# Designing a nanobody against a GFA family protein

The target is a GFA family protein from an unclassified Mesorhizobium.

Target sequence (possibly a single domain): MAHEPIDTLGKATRHNLLVKAECSCGNVRYHRSADLMMVFGGGADPLKLKFDCSRCKPTVKITLLEVHPEHLPKRLMIHKPMKIDGKIHWTTERFRG

Starting nanobody, numbered sequentially along the chain: QVKLEESGGGSVQTGGSLRLTCAASGRISSDYLLGWFRQAPGKEREFVSGIPVSSGSTGYADSVKGRFTISRDNAKNTVDLQMNSLKPEDTAIYYCAALRSTRGPTIYFDDNYWGQGTQVTVSS

All structures and binding effects described here are computed predictions rather than measurements.

## CDR3 along the target's Lys87–His89 strand

The first step, Ser101→Ala in the binder's CDR3, leaves the ranking essentially unchanged. Serine packs against target Lys87 and hydrogen-bonds to target His89, whereas alanine packs against both without the bond. The hydroxyl therefore seems dispensable, but removing it brings no advantage, and the starting sequence remains the working design.

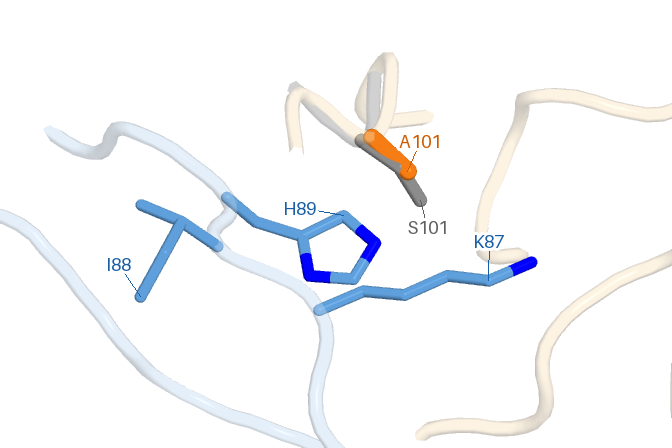
Ser101→Ala beside target Lys87, Ile88 and His89, with the old side chain in gray, the new one in orange and target residues in blue. The close-ups each come from a single predicted structure, whose polar contacts are dashed; the text follows the consensus of the predictions, so the two can differ.

With Thr102→Leu, the design ranks far better. Both residues pack on target Ile88 and share a backbone hydrogen bond with it, so no new partner explains the gain. A plausible reading is that leucine, larger and wholly nonpolar, fits against isoleucine more snugly. The edit enters the working design, although two polar contacts disappear elsewhere: binder Glu44 with target Arg96, and binder Ser54 with target Lys87.

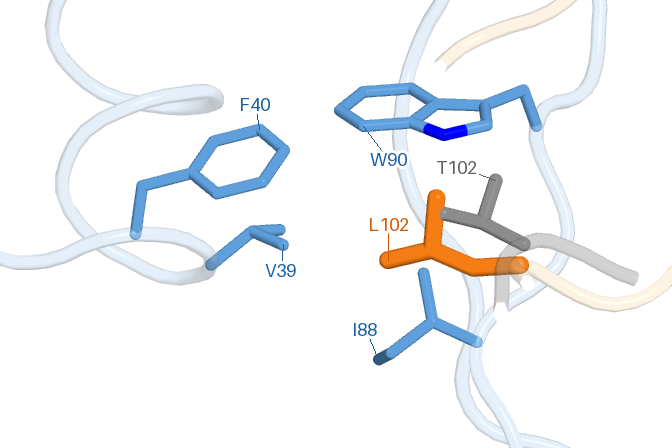
Thr102→Leu with target Val39, Phe40, Ile88 and Trp90.

## The middle of CDR3

Pro105→Gln makes no appreciable difference to the ranking. Proline only grazes target Phe40 and Lys50, while the longer glutamine packs on Phe40. That added contact apparently counts for little, and proline stays.

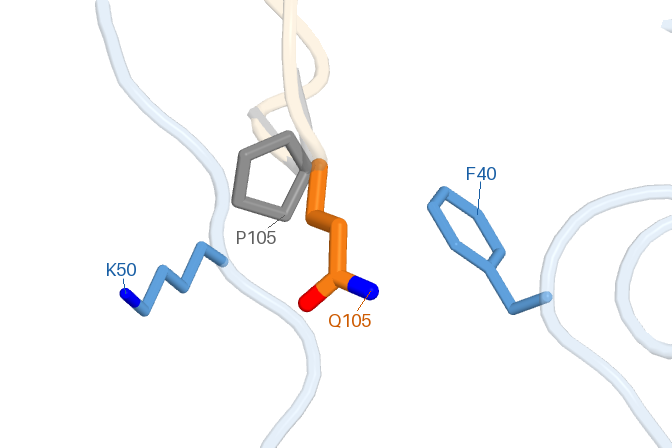
Pro105→Gln near target Phe40 and Lys50.

Phe109→Tyr ranks far worse. The binder's phenylalanine is surrounded by target residues, including Ala21, Cys23, Phe51, Cys53 and Val60, and its backbone hydrogen-bonds to that of target Asp52. The tyrosine variant cannot be placed on the target with confidence, so its contacts are unknown. Probably this largely nonpolar pocket lacks the room or the bonding partner that an added hydroxyl needs. Phe109 is kept.

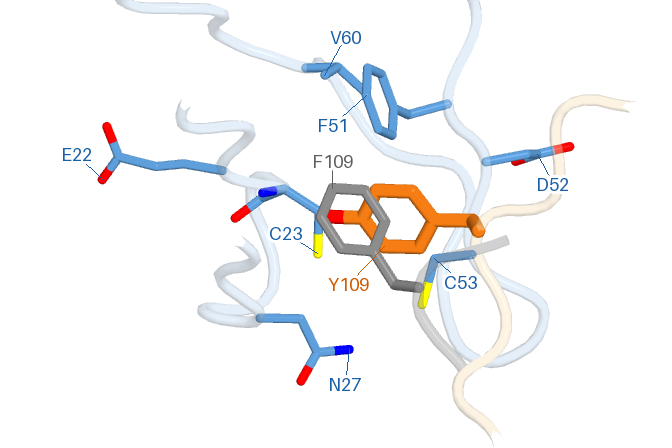
Phe109→Tyr laid onto the earlier design's pose, among target residues including Cys23, Phe51, Cys53 and Val60.

## CDR2, CDR3 and the target's Ile84–Thr92 stretch

In CDR2, Pro52→Tyr is predicted to stabilize the complex. In the working design, the proline does little more than brush target Asp85. Tyrosine packs on target Asp85, Lys87 and His89 and hydrogen-bonds to the backbone of target Ile84. Its ring seems to fill space that proline leaves unused while also supplying a polar group. Tyr52 is carried forward alongside Leu102.

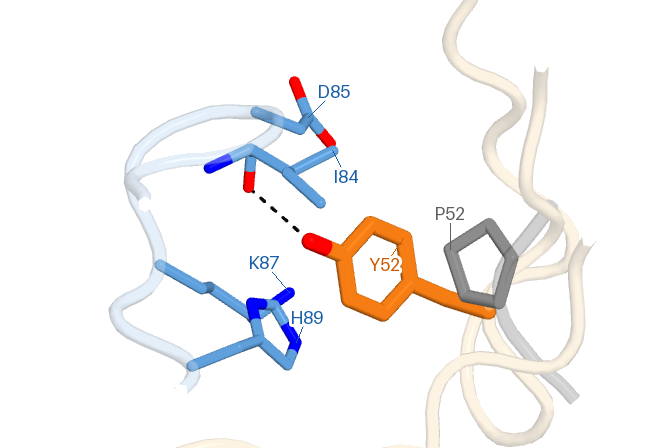
Pro52→Tyr facing target Ile84, Asp85, Lys87 and His89.

Back in CDR3, Leu102→Pro makes the modelled interface deteriorate sharply. Proline packs on target Lys87 and His89, giving up both the packing and the backbone hydrogen bond with target Ile88. Binder Ser101 also loses its bond to His89. Proline has no backbone NH and restricts the chain's shape, which likely makes it a poor partner for a strand. Leucine remains.

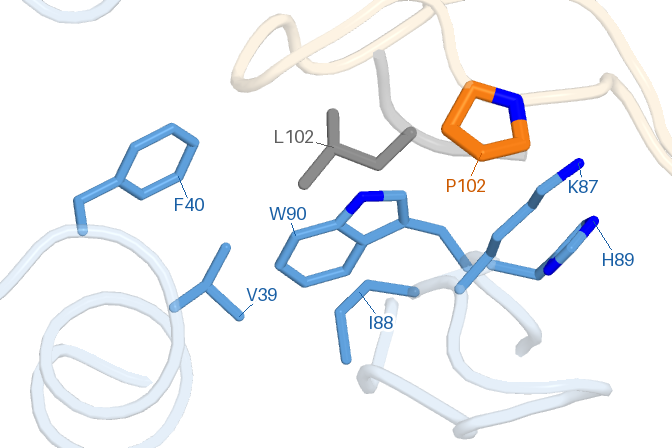
Leu102→Pro with target Lys87, Ile88, His89 and Trp90.

The modelled interface improves with Asn112→Leu, also in CDR3. The asparagine is by now only in marginal contact with target Trp90, whereas leucine packs on target Thr91 and Thr92. Threonine carries a methyl group as well as a hydroxyl, so these residues can plausibly offer leucine a nonpolar surface. Binder Tyr52 also gains a hydrogen bond to target His89. The working design now holds Tyr52, Leu102 and Leu112.

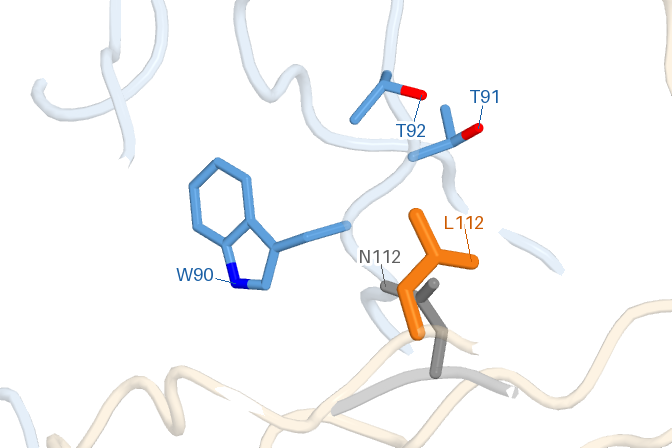
Asn112→Leu beside target Trp90, Thr91 and Thr92.

## CDR3 around the target's Lys50–Arg55 loop

Pro105→Gln, tried again on this updated design, ranks about level with it. As before, glutamine replaces proline's glancing contacts with packing on target Phe40. A neutral result in two backgrounds suggests that this position contributes little, and the edit is not kept.

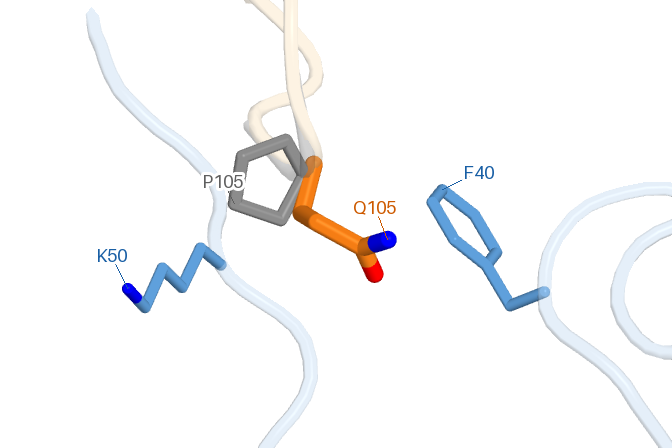
Pro105→Gln in the updated design, with target Phe40 and Lys50.

Asp110→Tyr is predicted to destabilize the complex. The binder's aspartate packs on target Ser54 and hydrogen-bonds to both its side chain and its backbone. Tyrosine abandons these contacts, instead bonding to target Asn27 and Arg55 and packing on them and on Cys53. Reaching more partners does not appear to compensate for the close fit to Ser54, so aspartate stays.

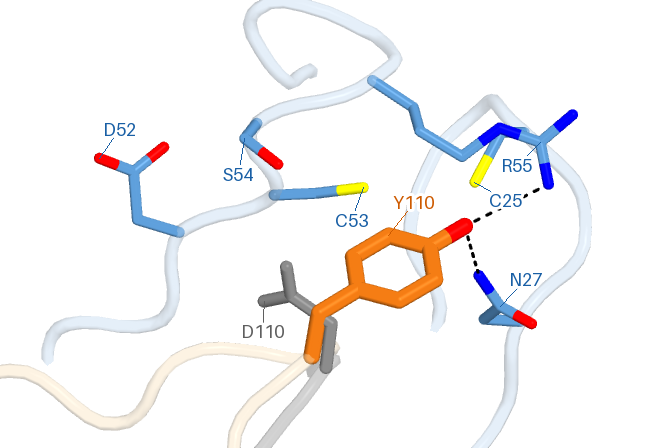
Asp110→Tyr among target Asn27, Cys53, Ser54 and Arg55.

A smaller replacement, Asp110→Ser, also ranks worse and is set aside. Serine retains a hydrogen bond to target Ser54 but loses the packing and the bond to its backbone. Both replacements give up those two contacts, which suggests that aspartate's carboxylate has the reach and geometry to hold this loop at two points.

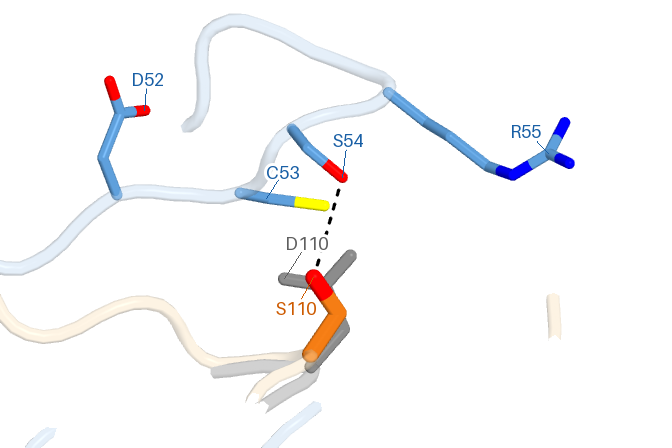
Asp110→Ser beside the target loop from Asp52 to Arg55.

Under Ile107→Leu, the modelled interface deteriorates. Either isomer packs on target Phe40, Phe51 and Trp90 and makes backbone hydrogen bonds with target Lys50 and Asp52, so the local contacts do not explain the result. More distant ones are lost, including binder Phe47 on target Met82 and the bond from binder Tyr52 to target His89. Isoleucine's branching close to the backbone may seat the nanobody better, and it is retained.

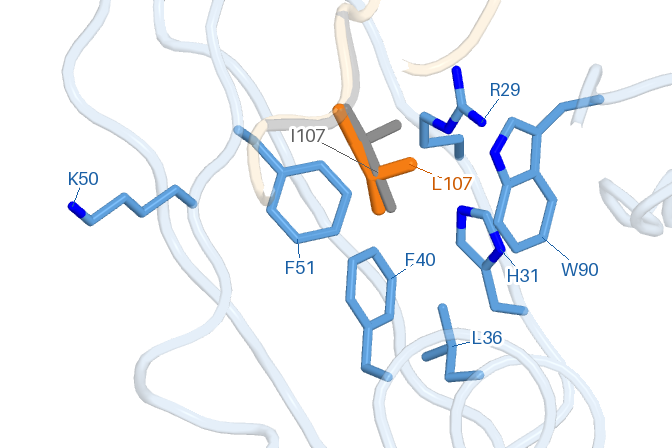
Ile107→Leu with target residues including Phe40, Lys50, Phe51 and Trp90.

## Aromatic side chains in CDR2 and CDR3

Tyr52→Trp ranks worse than the working design. Tryptophan packs on target Ile84, Asp85, Lys87 and His89, but makes neither of tyrosine's hydrogen bonds, to the Ile84 backbone and to His89. Taken with the proline comparison, this suggests that the site rewards a ring with a well-placed polar group more than bulk alone. Tyr52 stays.

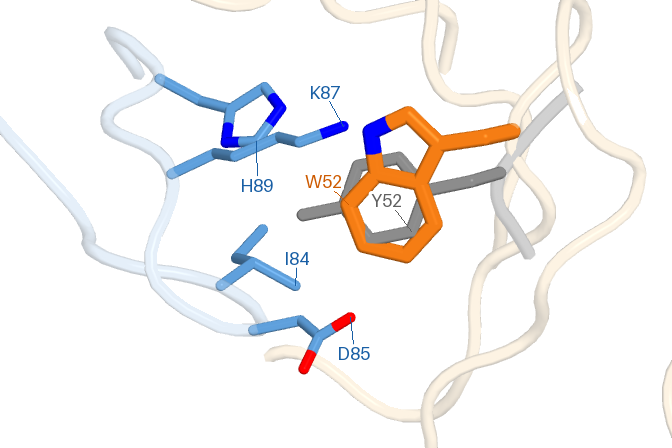
Tyr52→Trp facing target Ile84, Asp85, Lys87 and His89.

Tyr108→Gly is predicted to destabilize the complex severely. The backbone hydrogen bond to target Arg29 survives, but the ring's packing on target Asp52 and Cys53 is gone. Binder Asp110 also comes close to target Asp52, bringing like charges together. Lost packing, charge repulsion and glycine's flexibility could all contribute, and tyrosine is kept.

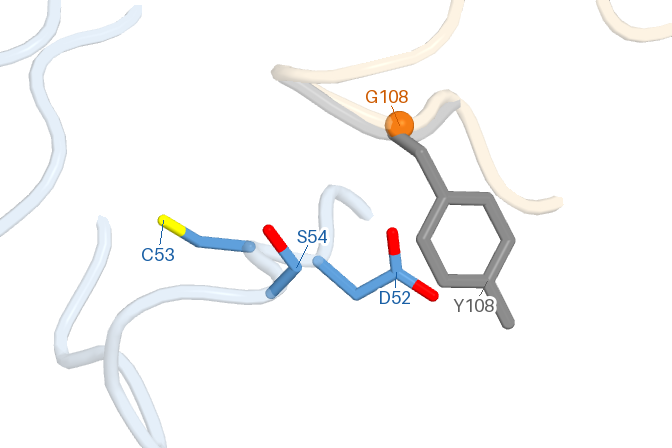
Tyr108→Gly beside target Asp52, Cys53 and Ser54.

## CDR3 contacts from target Ile88 to Thr92

With Leu102→Ala, the design ranks far worse. Alanine hardly reaches target Ile88, and the backbone hydrogen bond is lost even though alanine is chemically able to form it. Leucine has outranked threonine, proline and alanine here, which suggests that a sizeable nonpolar side chain both packs on the strand and holds the backbone in place. The working design keeps it.

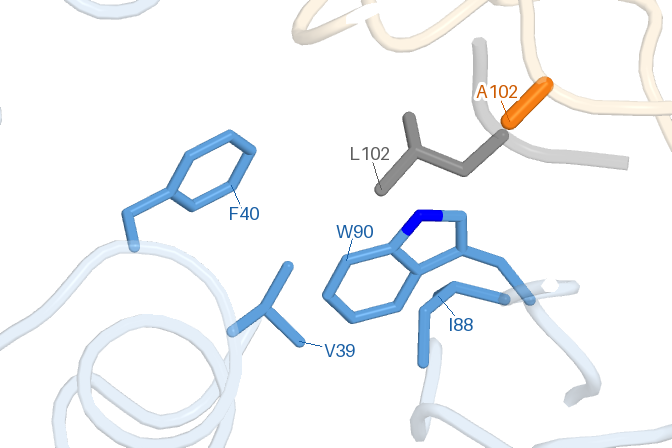
Leu102→Ala with target Val39, Phe40, Ile88 and Trp90.

The modelled interface deteriorates with Leu112→Ile. Isoleucine still packs on target Thr91 but misses Thr92, and neighboring binder Asp111 loses its packing on target Trp90. Leucine branches farther from the backbone, which may let it span both threonines, and it remains in place. The preference is the reverse of that at binder position 107, so shape seems to matter as well as hydrophobicity.

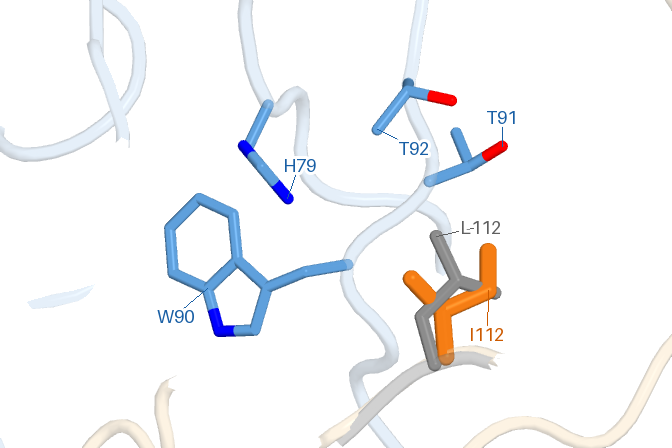
Leu112→Ile near target Trp90, Thr91 and Thr92.

Asp111→His is predicted to destabilize the complex strongly. Aspartate forms a salt bridge with target Arg29 and packs on target Trp90. Histidine keeps that packing, adds packing on target His79 and hydrogen-bonds to both Arg29 and His79, but it has no negative charge for the salt bridge. Next door, binder Asp110 loses its bond to the backbone of target Ser54. The charge pair appears to be worth more than the new contacts, and Asp111 stays.

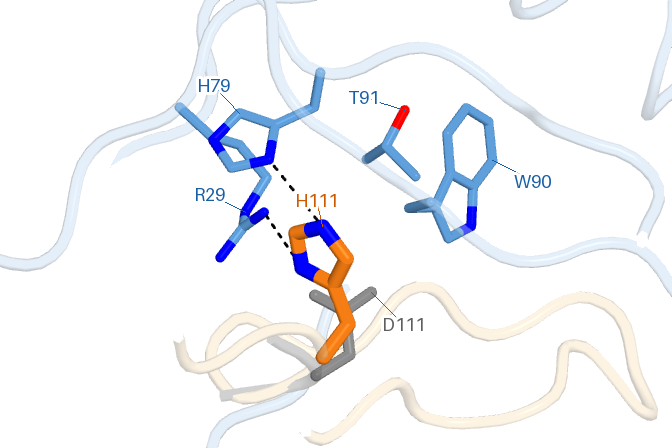
Asp111→His among target Arg29, His79, Trp90 and Thr91.

## What the target asks of a binder

The best design overall carries Pro52→Tyr + Thr102→Leu + Asn112→Leu. It ranks far better than the starting nanobody, and its interface is predicted with moderate confidence.

Final sequence: QVKLEESGGGSVQTGGSLRLTCAASGRISSDYLLGWFRQAPGKEREFVSGIYVSSGSTGYADSVKGRFTISRDNAKNTVDLQMNSLKPEDTAIYYCAALRSLRGPTIYFDDLYWGQGTQVTVSS

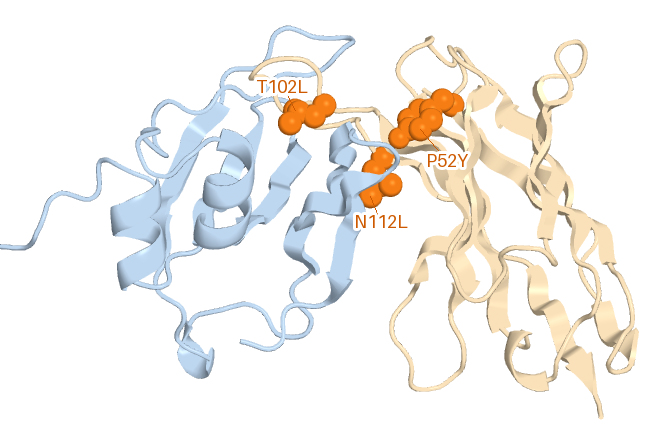
The whole final complex, with the target in pale blue, the binder in pale orange and the side chains that differ from the start as orange spheres.

The predictions favor an interface carried mainly by CDR3, with a specific side chain for each patch of the target. Among the nonpolar contacts, they favor binder Leu102 against target Ile88, binder Ile107 against target Phe40, Phe51 and Trp90, and binder Leu112 across target Thr91 and Thr92. Binder Phe109 suits the pocket lined by target Ala21, Cys23, Phe51 and Val60, and binder Tyr108 covers target Asp52 and Cys53.

For polar contacts, the predictions favor binder Asp110 bonded to target Ser54 and binder Asp111 paired with target Arg29. In CDR2, they favor Tyr52, which combines packing with hydrogen bonds to target Ile84 and His89. Binder positions 101 and 105 tolerate the one substitution tried at each.

The predictions argue against proline or alanine at binder position 102, glycine at 108, a hydroxyl on the ring at 109 and tryptophan at 52. They also disfavor giving up either aspartate or interchanging leucine and isoleucine at 107 and 112. Added contacts tend to be a poor trade here when they cost a backbone hydrogen bond or the salt bridge to target Arg29.